# Minibinder changes against an Owenweeksia hongkongensis dehydratase

The target was the 3-hydroxymyristoyl/3-hydroxydecanoyl-(acyl carrier protein) dehydratase of Owenweeksia hongkongensis, or possibly one domain of it. The site combined a helical stretch bearing glutamates, a strand and several largely hydrophobic loops.

Target sequence: MTPLVSSKNITRYIPQKAPIIMVGELMSNDENQTVSRLNIEAKNIFCTDGLFMEPGLIENIAQTAALRMGYTASQKEGNEKAPKGFIGAVSKLKVHGFPKIGDTLETTVDIKNEIFGIILIQGTSRVNGEVMAECEMKIFVEDE

Starting minibinder, 64 residues: DIDEAEKIFAKIKRKAKKKNKSKEDKLDLLAELYIFFSKGATEEEFLKLYLKAYKEIRQPFEKQ

Computed backbone of the complex, before any changes:
């Protein structure tokens, strides 16, 4: 219900700026899982004919992972900066539906494996519990 | 970089024609396109090329 990071503060934890920002709020961030929410607005650059399309769904999952990394870093002693990372692979992408303007997209990033600066995640996005998209992502985290 | 982007998009479009038989294959190509986009998403010309390529790949989904 109450987010860990509100929409007005989200840019503190991710490198993207408007209009590329595709996460709204951070809802939870645990050892193995991060949950974000995004309200789908008509002005969103990835909306076409009232639907939030595949590029937005993919970007939303990617930015939820980035949000996890930035928030986790900020919670360490010393208030570390968000680490830089890039997406090396997107696999097993499935799109089951498209959010509509006015929907709230809830995205879960589950950590499957993390070895030597490489993080494998499972991303799943939902509207009212119904799955919209899912994929795996391999994320390379850049040290300092 | 624009020249390199056009070469990559042309390669992805050729793959889309070859793999035009399944929805799953086309989603894999969208994922490849996204990886390339994520490396250069902030430039307006780059975004235009990305969205154009996406539309060309997506067209077969709409005709199913």
């Amino acid at each position: 219900m109450t987010p860990l990071v509100s929409s007005k503060n989200i840019t503190r934890y991710i490198p993207q700026k408007a209009p590329i920002i595709m996460v709204g709020e951070l809802m939870s961030n645990d050892e193995n899982q991060t949950v974000s929410r995004l309200n789908i607005e008509a002005k969103n650059i990835f909306c076409t004919d009232g639907l939030f399309m595949e590029p937005g769904l993919i970007e939303n999952i990617a930015q939820t992972a980035a949000l996890r990394m930035g928030y986790t870093a900020s919670q360490k002693e010393g208030n570390e900066k968000a680490p830089k990372g890039f997406i090396g692979a997107v696999s097993k992408l499935k799109v089951h539906g498209f959010p509509k303007i006015g929907d709230t997209l809830e995205t879960t990033v589950d950590i499957k494996n993390e070895i030597f600066g490489i993080i494998l995640i499972q991303g799943t996005s939902r509207v009212n519990g119904e799955v919209m998209a899912e994929c795996e992502m391999k994320i390379f985290v850049e040290d300092e | 970089d624009i020249d390199e982007a056009e070469k990559i998009f042309a390669k992805i479009k050729r793959k889309a024609k070859k793999k035009n038989k399944s929805k799953e294959d086309k989603l894999d190509l969208l994922a490849e396109l996204y990886i390339f986009f994520s490396k250069g998403a902030t430039e307006e010309e780059f975004l235009k090329l990305y969205l154009k390529a996406y539309k060309e790949i997506r067209q077969p989904f709409e005709k199913q």

The binder met the site with its second and third helices. All structures and binding outcomes here came from prediction, not measurement. Each mutant was compared with its parent, the best design up to that point. Residues belong to the binder unless marked as the target's.

1. Y34->W with S38->Q was predicted to improve on the starting design. In helix 2, W34 kept the tyrosine's packing against target I58, E59, A62 and I87 and its hydrogen bond to target E59, while the larger ring also reached target V90. Q38 hydrogen-bonded to the backbone of target I87, which serine had only grazed. Elsewhere, K26 gained a salt bridge to target E54. Either change may have helped, and both were carried forward.

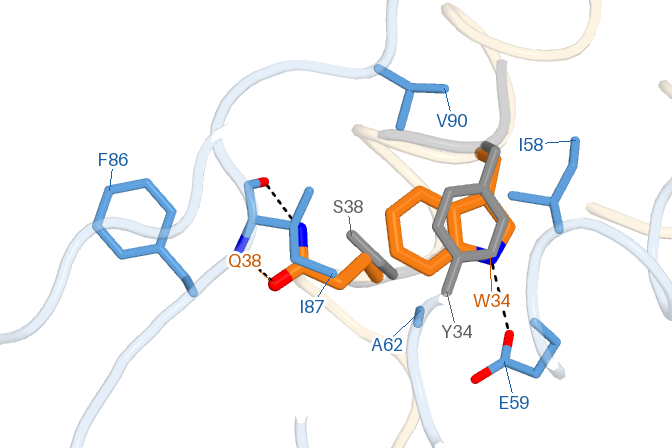
Y34->W and S38->Q near target I58, E59, I87 and V90, with old side chains gray, new ones orange and target residues blue. Dashes in these pictures mark polar contacts in a single prediction; some don't hold up in repeat predictions, and the text doesn't count them.

2. There was reason to expect that L27->V with Q38->G made binding much weaker. In the parent, L27 lay against target L93, K94 and V95, and Q38 against target I87. The mutant could not be placed reliably and was dropped. Valine and glycine both favor helices less than the residues they replaced, so helix 2 may have suffered.

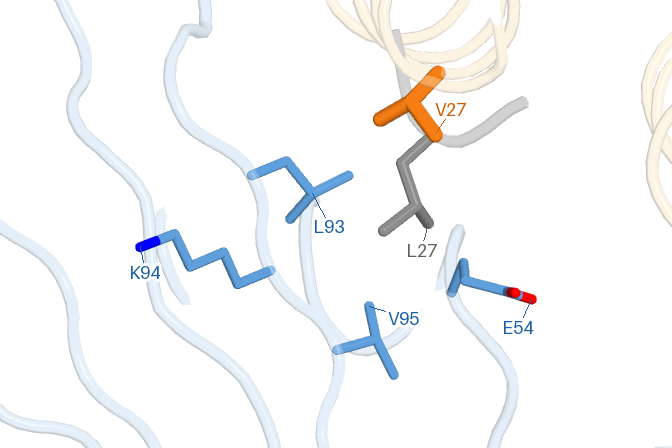
L27->V beside target E54, L93, K94 and V95.

3. I35->T with Y54->N was evaluated for its effect on binding, and the computed call was strongly unfavorable. I35 had covered the target strand from I87 to V90, while Y54 in helix 3 had hydrogen-bonded to target E54 and rested on target P55. Smaller polar side chains probably gave up that packing, though no dependable structure showed it. The parent stayed.

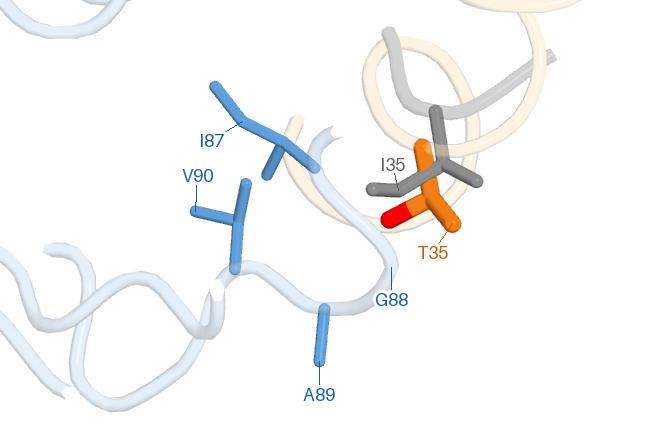
I35->T laid onto the parent's pose, with target I87, G88, A89 and V90.

4. Predicted affinity declined sharply with L30->M and W34->K, and neither was kept. L30 had touched target E54, and W34 had bridged the target's helix and strand. The mutant's placement was uncertain, but a flexible, charged lysine was plausibly a poor substitute for a broad ring among target I58, I87 and V90.

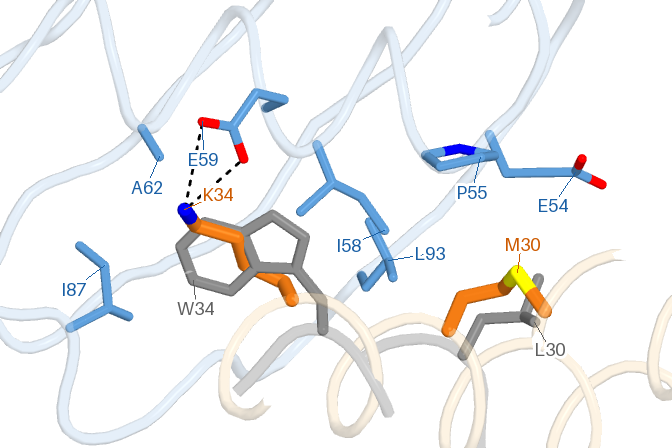
W34->K and L30->M among target E54, I58, E59 and I87.

5. T42->A with L47->I was expected to make binding stronger. Loop residue T42 had no lasting contact, whereas alanine settled against target I20. In helix 3, position 47 traded contact with target I45 for target P19. Nonpolar side chains seemed to suit this hydrophobic loop, and the pair entered the parent.

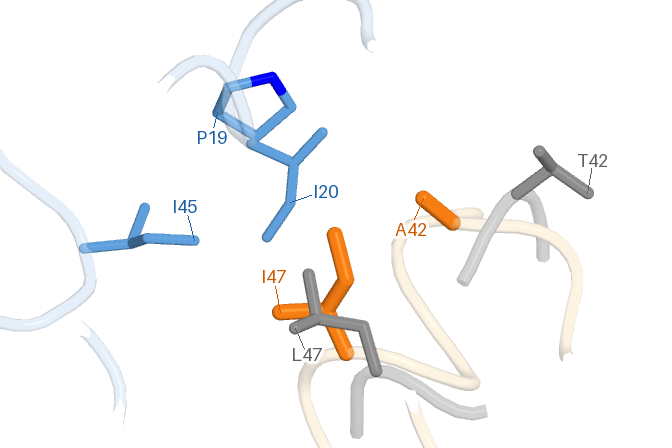
L47->I and T42->A beside target P19, I20 and I45.

6. For A31->N with I35->Y, the predicted effect on binding was strongly unfavorable. Both original residues sat against target V90, with I35 extending along the strand. No trustworthy pose emerged, so crowding by the larger side chains was only an inference. The parent was retained.

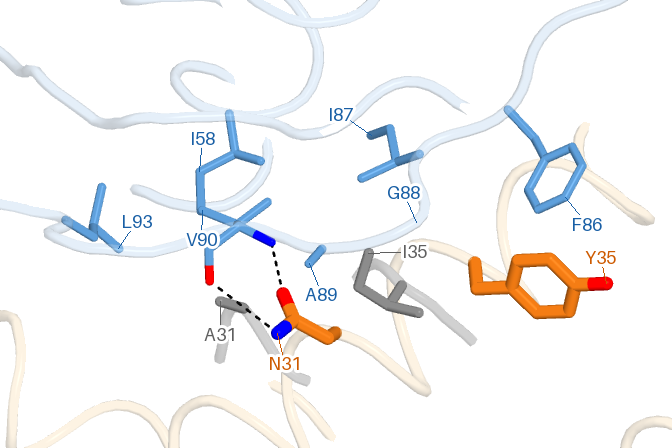
I35->Y and A31->N near target I87, G88, A89 and V90.

7. L27->N with A31->S brought a predicted improvement in affinity. Leucine had spread over target L93, K94 and V95; asparagine kept only target L93 but hydrogen-bonded to its backbone. S31 stayed against target V90 as alanine had, and L51 gained contact with target P55. The new bond may have outweighed the lost packing. Both changes were adopted.

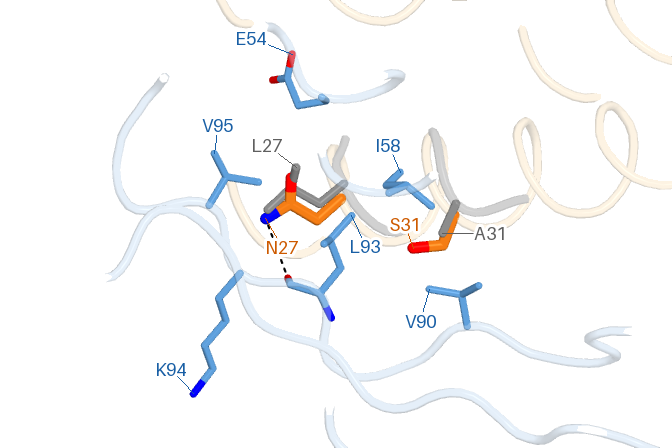
L27->N and A31->S beside target V90, L93, K94 and V95.

8. There was reason to expect much weaker binding from K39->Q with K55->F, and the parent stood. Neither lysine, in helices 2 and 3 respectively, had held a steady contact, and the mutant had no reliable placement. The contacts did not explain this result.

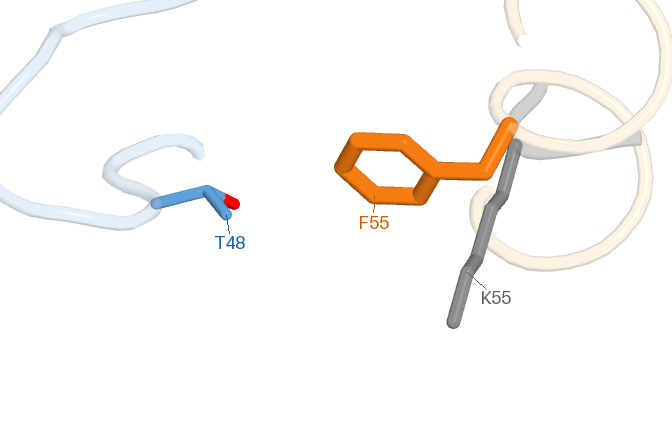
K55->F with target T48.

9. The computed call on binding for I35->V with E62->A was about neutral. Valine held on to target A89 and V90 but no longer reached target I87 and G88. The binder's loop position 62 made no regular contact either way. A shorter branched hydrophobe appeared tolerable at 35, but the parent was unchanged.

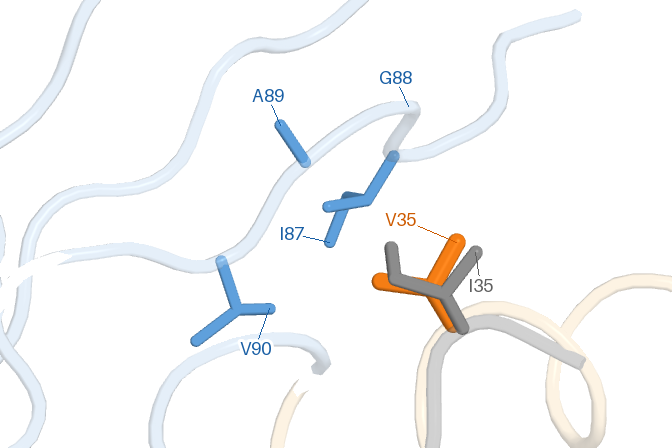
I35->V along target I87, G88, A89 and V90.

10. Q38->E with R58->Q gave a steep decline in predicted affinity and was set aside. Q38 had bonded to the backbone of target I87, and R58 in helix 3 had formed a salt bridge with target E54. The mutant could not be positioned with confidence. Removing a positive charge and adding a negative one probably suited the site's glutamates poorly.

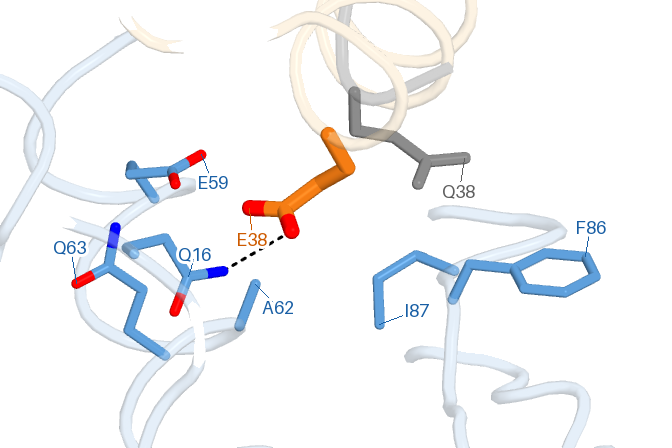
Q38->E near target Q16, E59, F86 and I87.

11. W34->R with Y54->W was expected to weaken binding greatly, and neither change was retained. No credible pose was available. Arginine may have failed to replace the ring's packing on target I58, I87 and V90, even with target E59 nearby. Tryptophan at 54 lacked the hydroxyl that presumably bonded to target E54.

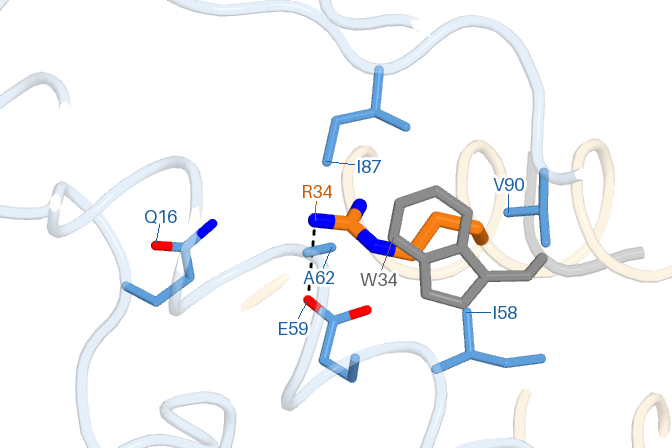
W34->R among target I58, E59, I87 and V90.

12. N20->K with F36->A was evaluated, and the predicted effect on binding was favorable. Neither loop position 20 nor helix 2 position 36 touched the target consistently, before or after, and Q38 lost its hydrogen bond to target I87. The contacts offered no reason for the gain. This mutant became the parent.

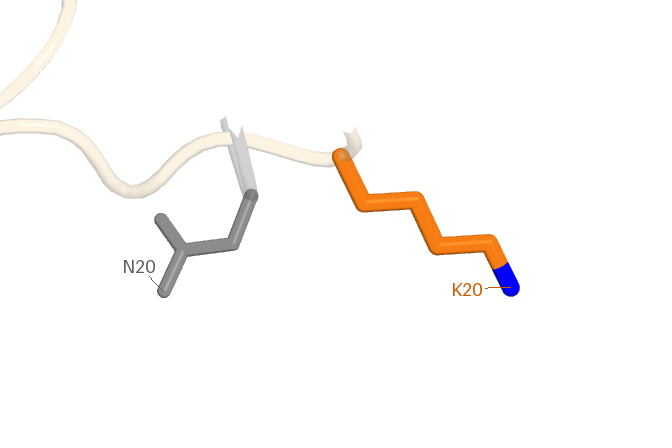
N20->K, with no target residue close enough to be drawn.

13. Predicted affinity fell far below the parent's with L30->I and K55->F. L30 had rested on target E54, whereas isoleucine only brushed target E54, I58 and L93. F55 found a new contact with target M53, and the binder shifted. S31 and Q38 gained hydrogen bonds, but K26 lost its salt bridge to target E54, N27 its packing on target L93, and Y50 its packing on target F46. The shift apparently cost more than it returned, and the mutant was dropped.

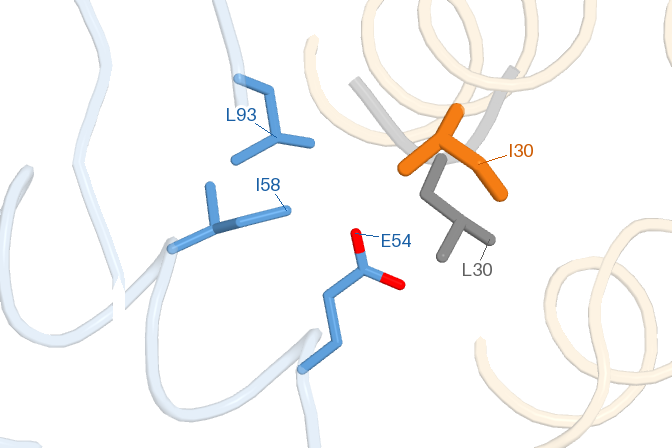
L30->I beside target E54, I58 and L93.

14. I8->A with L30->I was expected to make binding neither appreciably stronger nor weaker, so the parent remained. Position 8 in helix 1 made no steady contact, and I30 lay against target E54 as leucine had. This pointed toward K55->F as the trouble in mutants 8 and 13, although it was never tested alone.

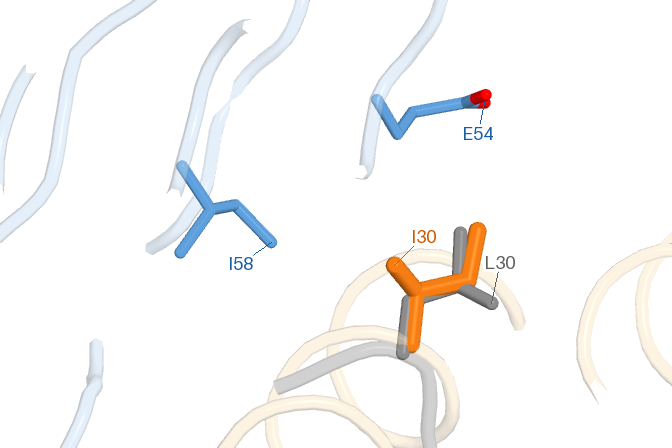
L30->I beside target E54 and I58.

15. The computed call on binding for N27->L with S31->V was unfavorable. Leucine gave up the backbone hydrogen bond to target L93 while adding contact with target V95. Valine touched target L93 as well as V90, but I35 lost target I87, G88 and A89. Extra bulk at 31 may have eased helix 2 away from the strand. Neither change was kept.

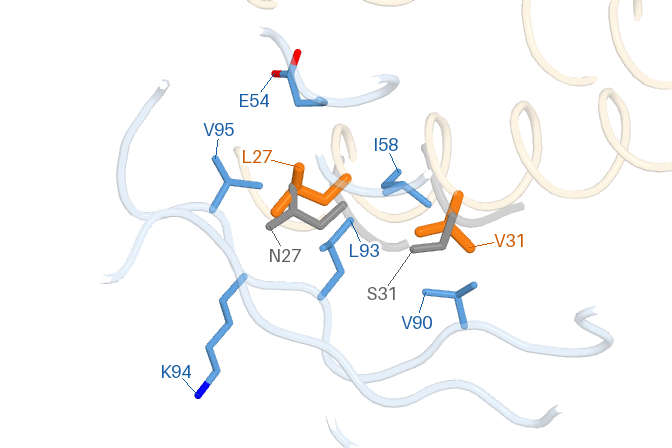
N27->L and S31->V near target V90, L93 and V95.

16. N27->L with R58->N produced a large decline in predicted affinity. Leucine still met target L93, but without the hydrogen bond. The short, neutral N58 scarcely reached target E54, so its salt bridge was gone, and L51 lost target P55. Losing these polar links together was a likely cause, and the parent stayed.

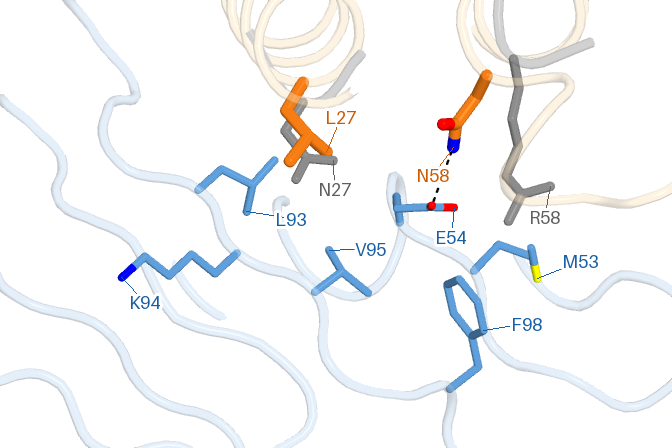
N27->L and R58->N near target M53, E54 and L93.

17. There was reason to expect that I35->M with R58->Y made binding much weaker. Methionine covered the same strand residues as isoleucine. Tyrosine lay against target M53 and E54 but could not form the salt bridge. Q38 regained its bond to target I87, while W34 lost packing on target E59. As in mutants 10 and 16, the missing charge at 58 was a plausible cause. The mutant was not adopted.

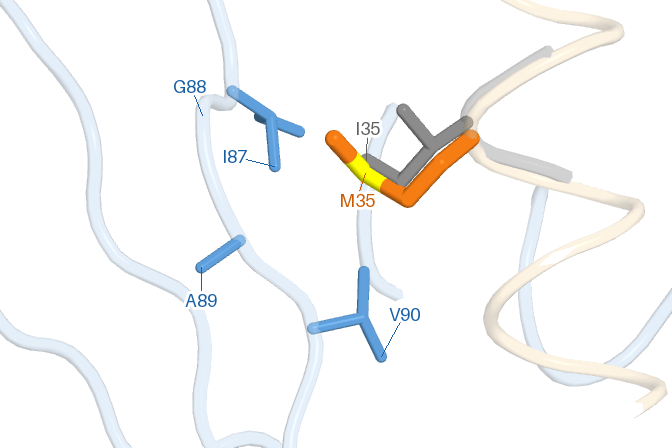
I35->M along target I87, G88, A89 and V90.

The best design overall was mutant 12, predicted to bind far better than the start, with a confidently modelled interface. It carried N20->K, L27->N, A31->S, Y34->W, F36->A, S38->Q, T42->A and L47->I.

Final sequence: DIDEAEKIFAKIKRKAKKKKKSKEDKNDLLSELWIAFQKGAAEEEFIKLYLKAYKEIRQPFEKQ

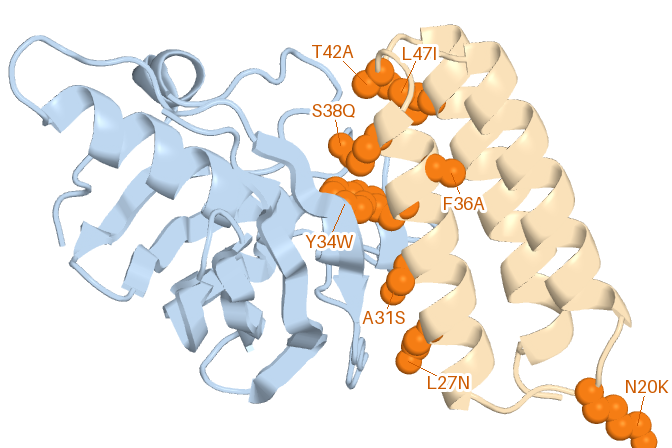
The final complex, with the target pale blue, the binder pale orange and side chains that differ from the start as orange spheres.

Because changes came in pairs, preferences at single positions remained inferences. On helix 2, the predictions favored a large aromatic at 34 between the target's helix and strand, an aliphatic residue such as isoleucine or valine at 35, and a small residue at 31 against target V90. They also favored asparagine at 27, bonded to the backbone of target L93, and accepted leucine or, in one pairing, isoleucine at 30. F37, A42, I47, Y50 and L51 supplied hydrophobic cover for target P19, I20, I45, F46 and P55. Target E54 was the polar center, met by salt bridges from K26 and R58 and a hydrogen bond from Y54.

The predictions went against mutants that replaced R58 or Y54, put a positive charge at 34, enlarged 31 beyond serine, or carried threonine or tyrosine at 35, glycine or glutamate at 38, or phenylalanine at 55. Overall they favored close nonpolar packing along the target's strand and loops, with positive charge kept beside target E54.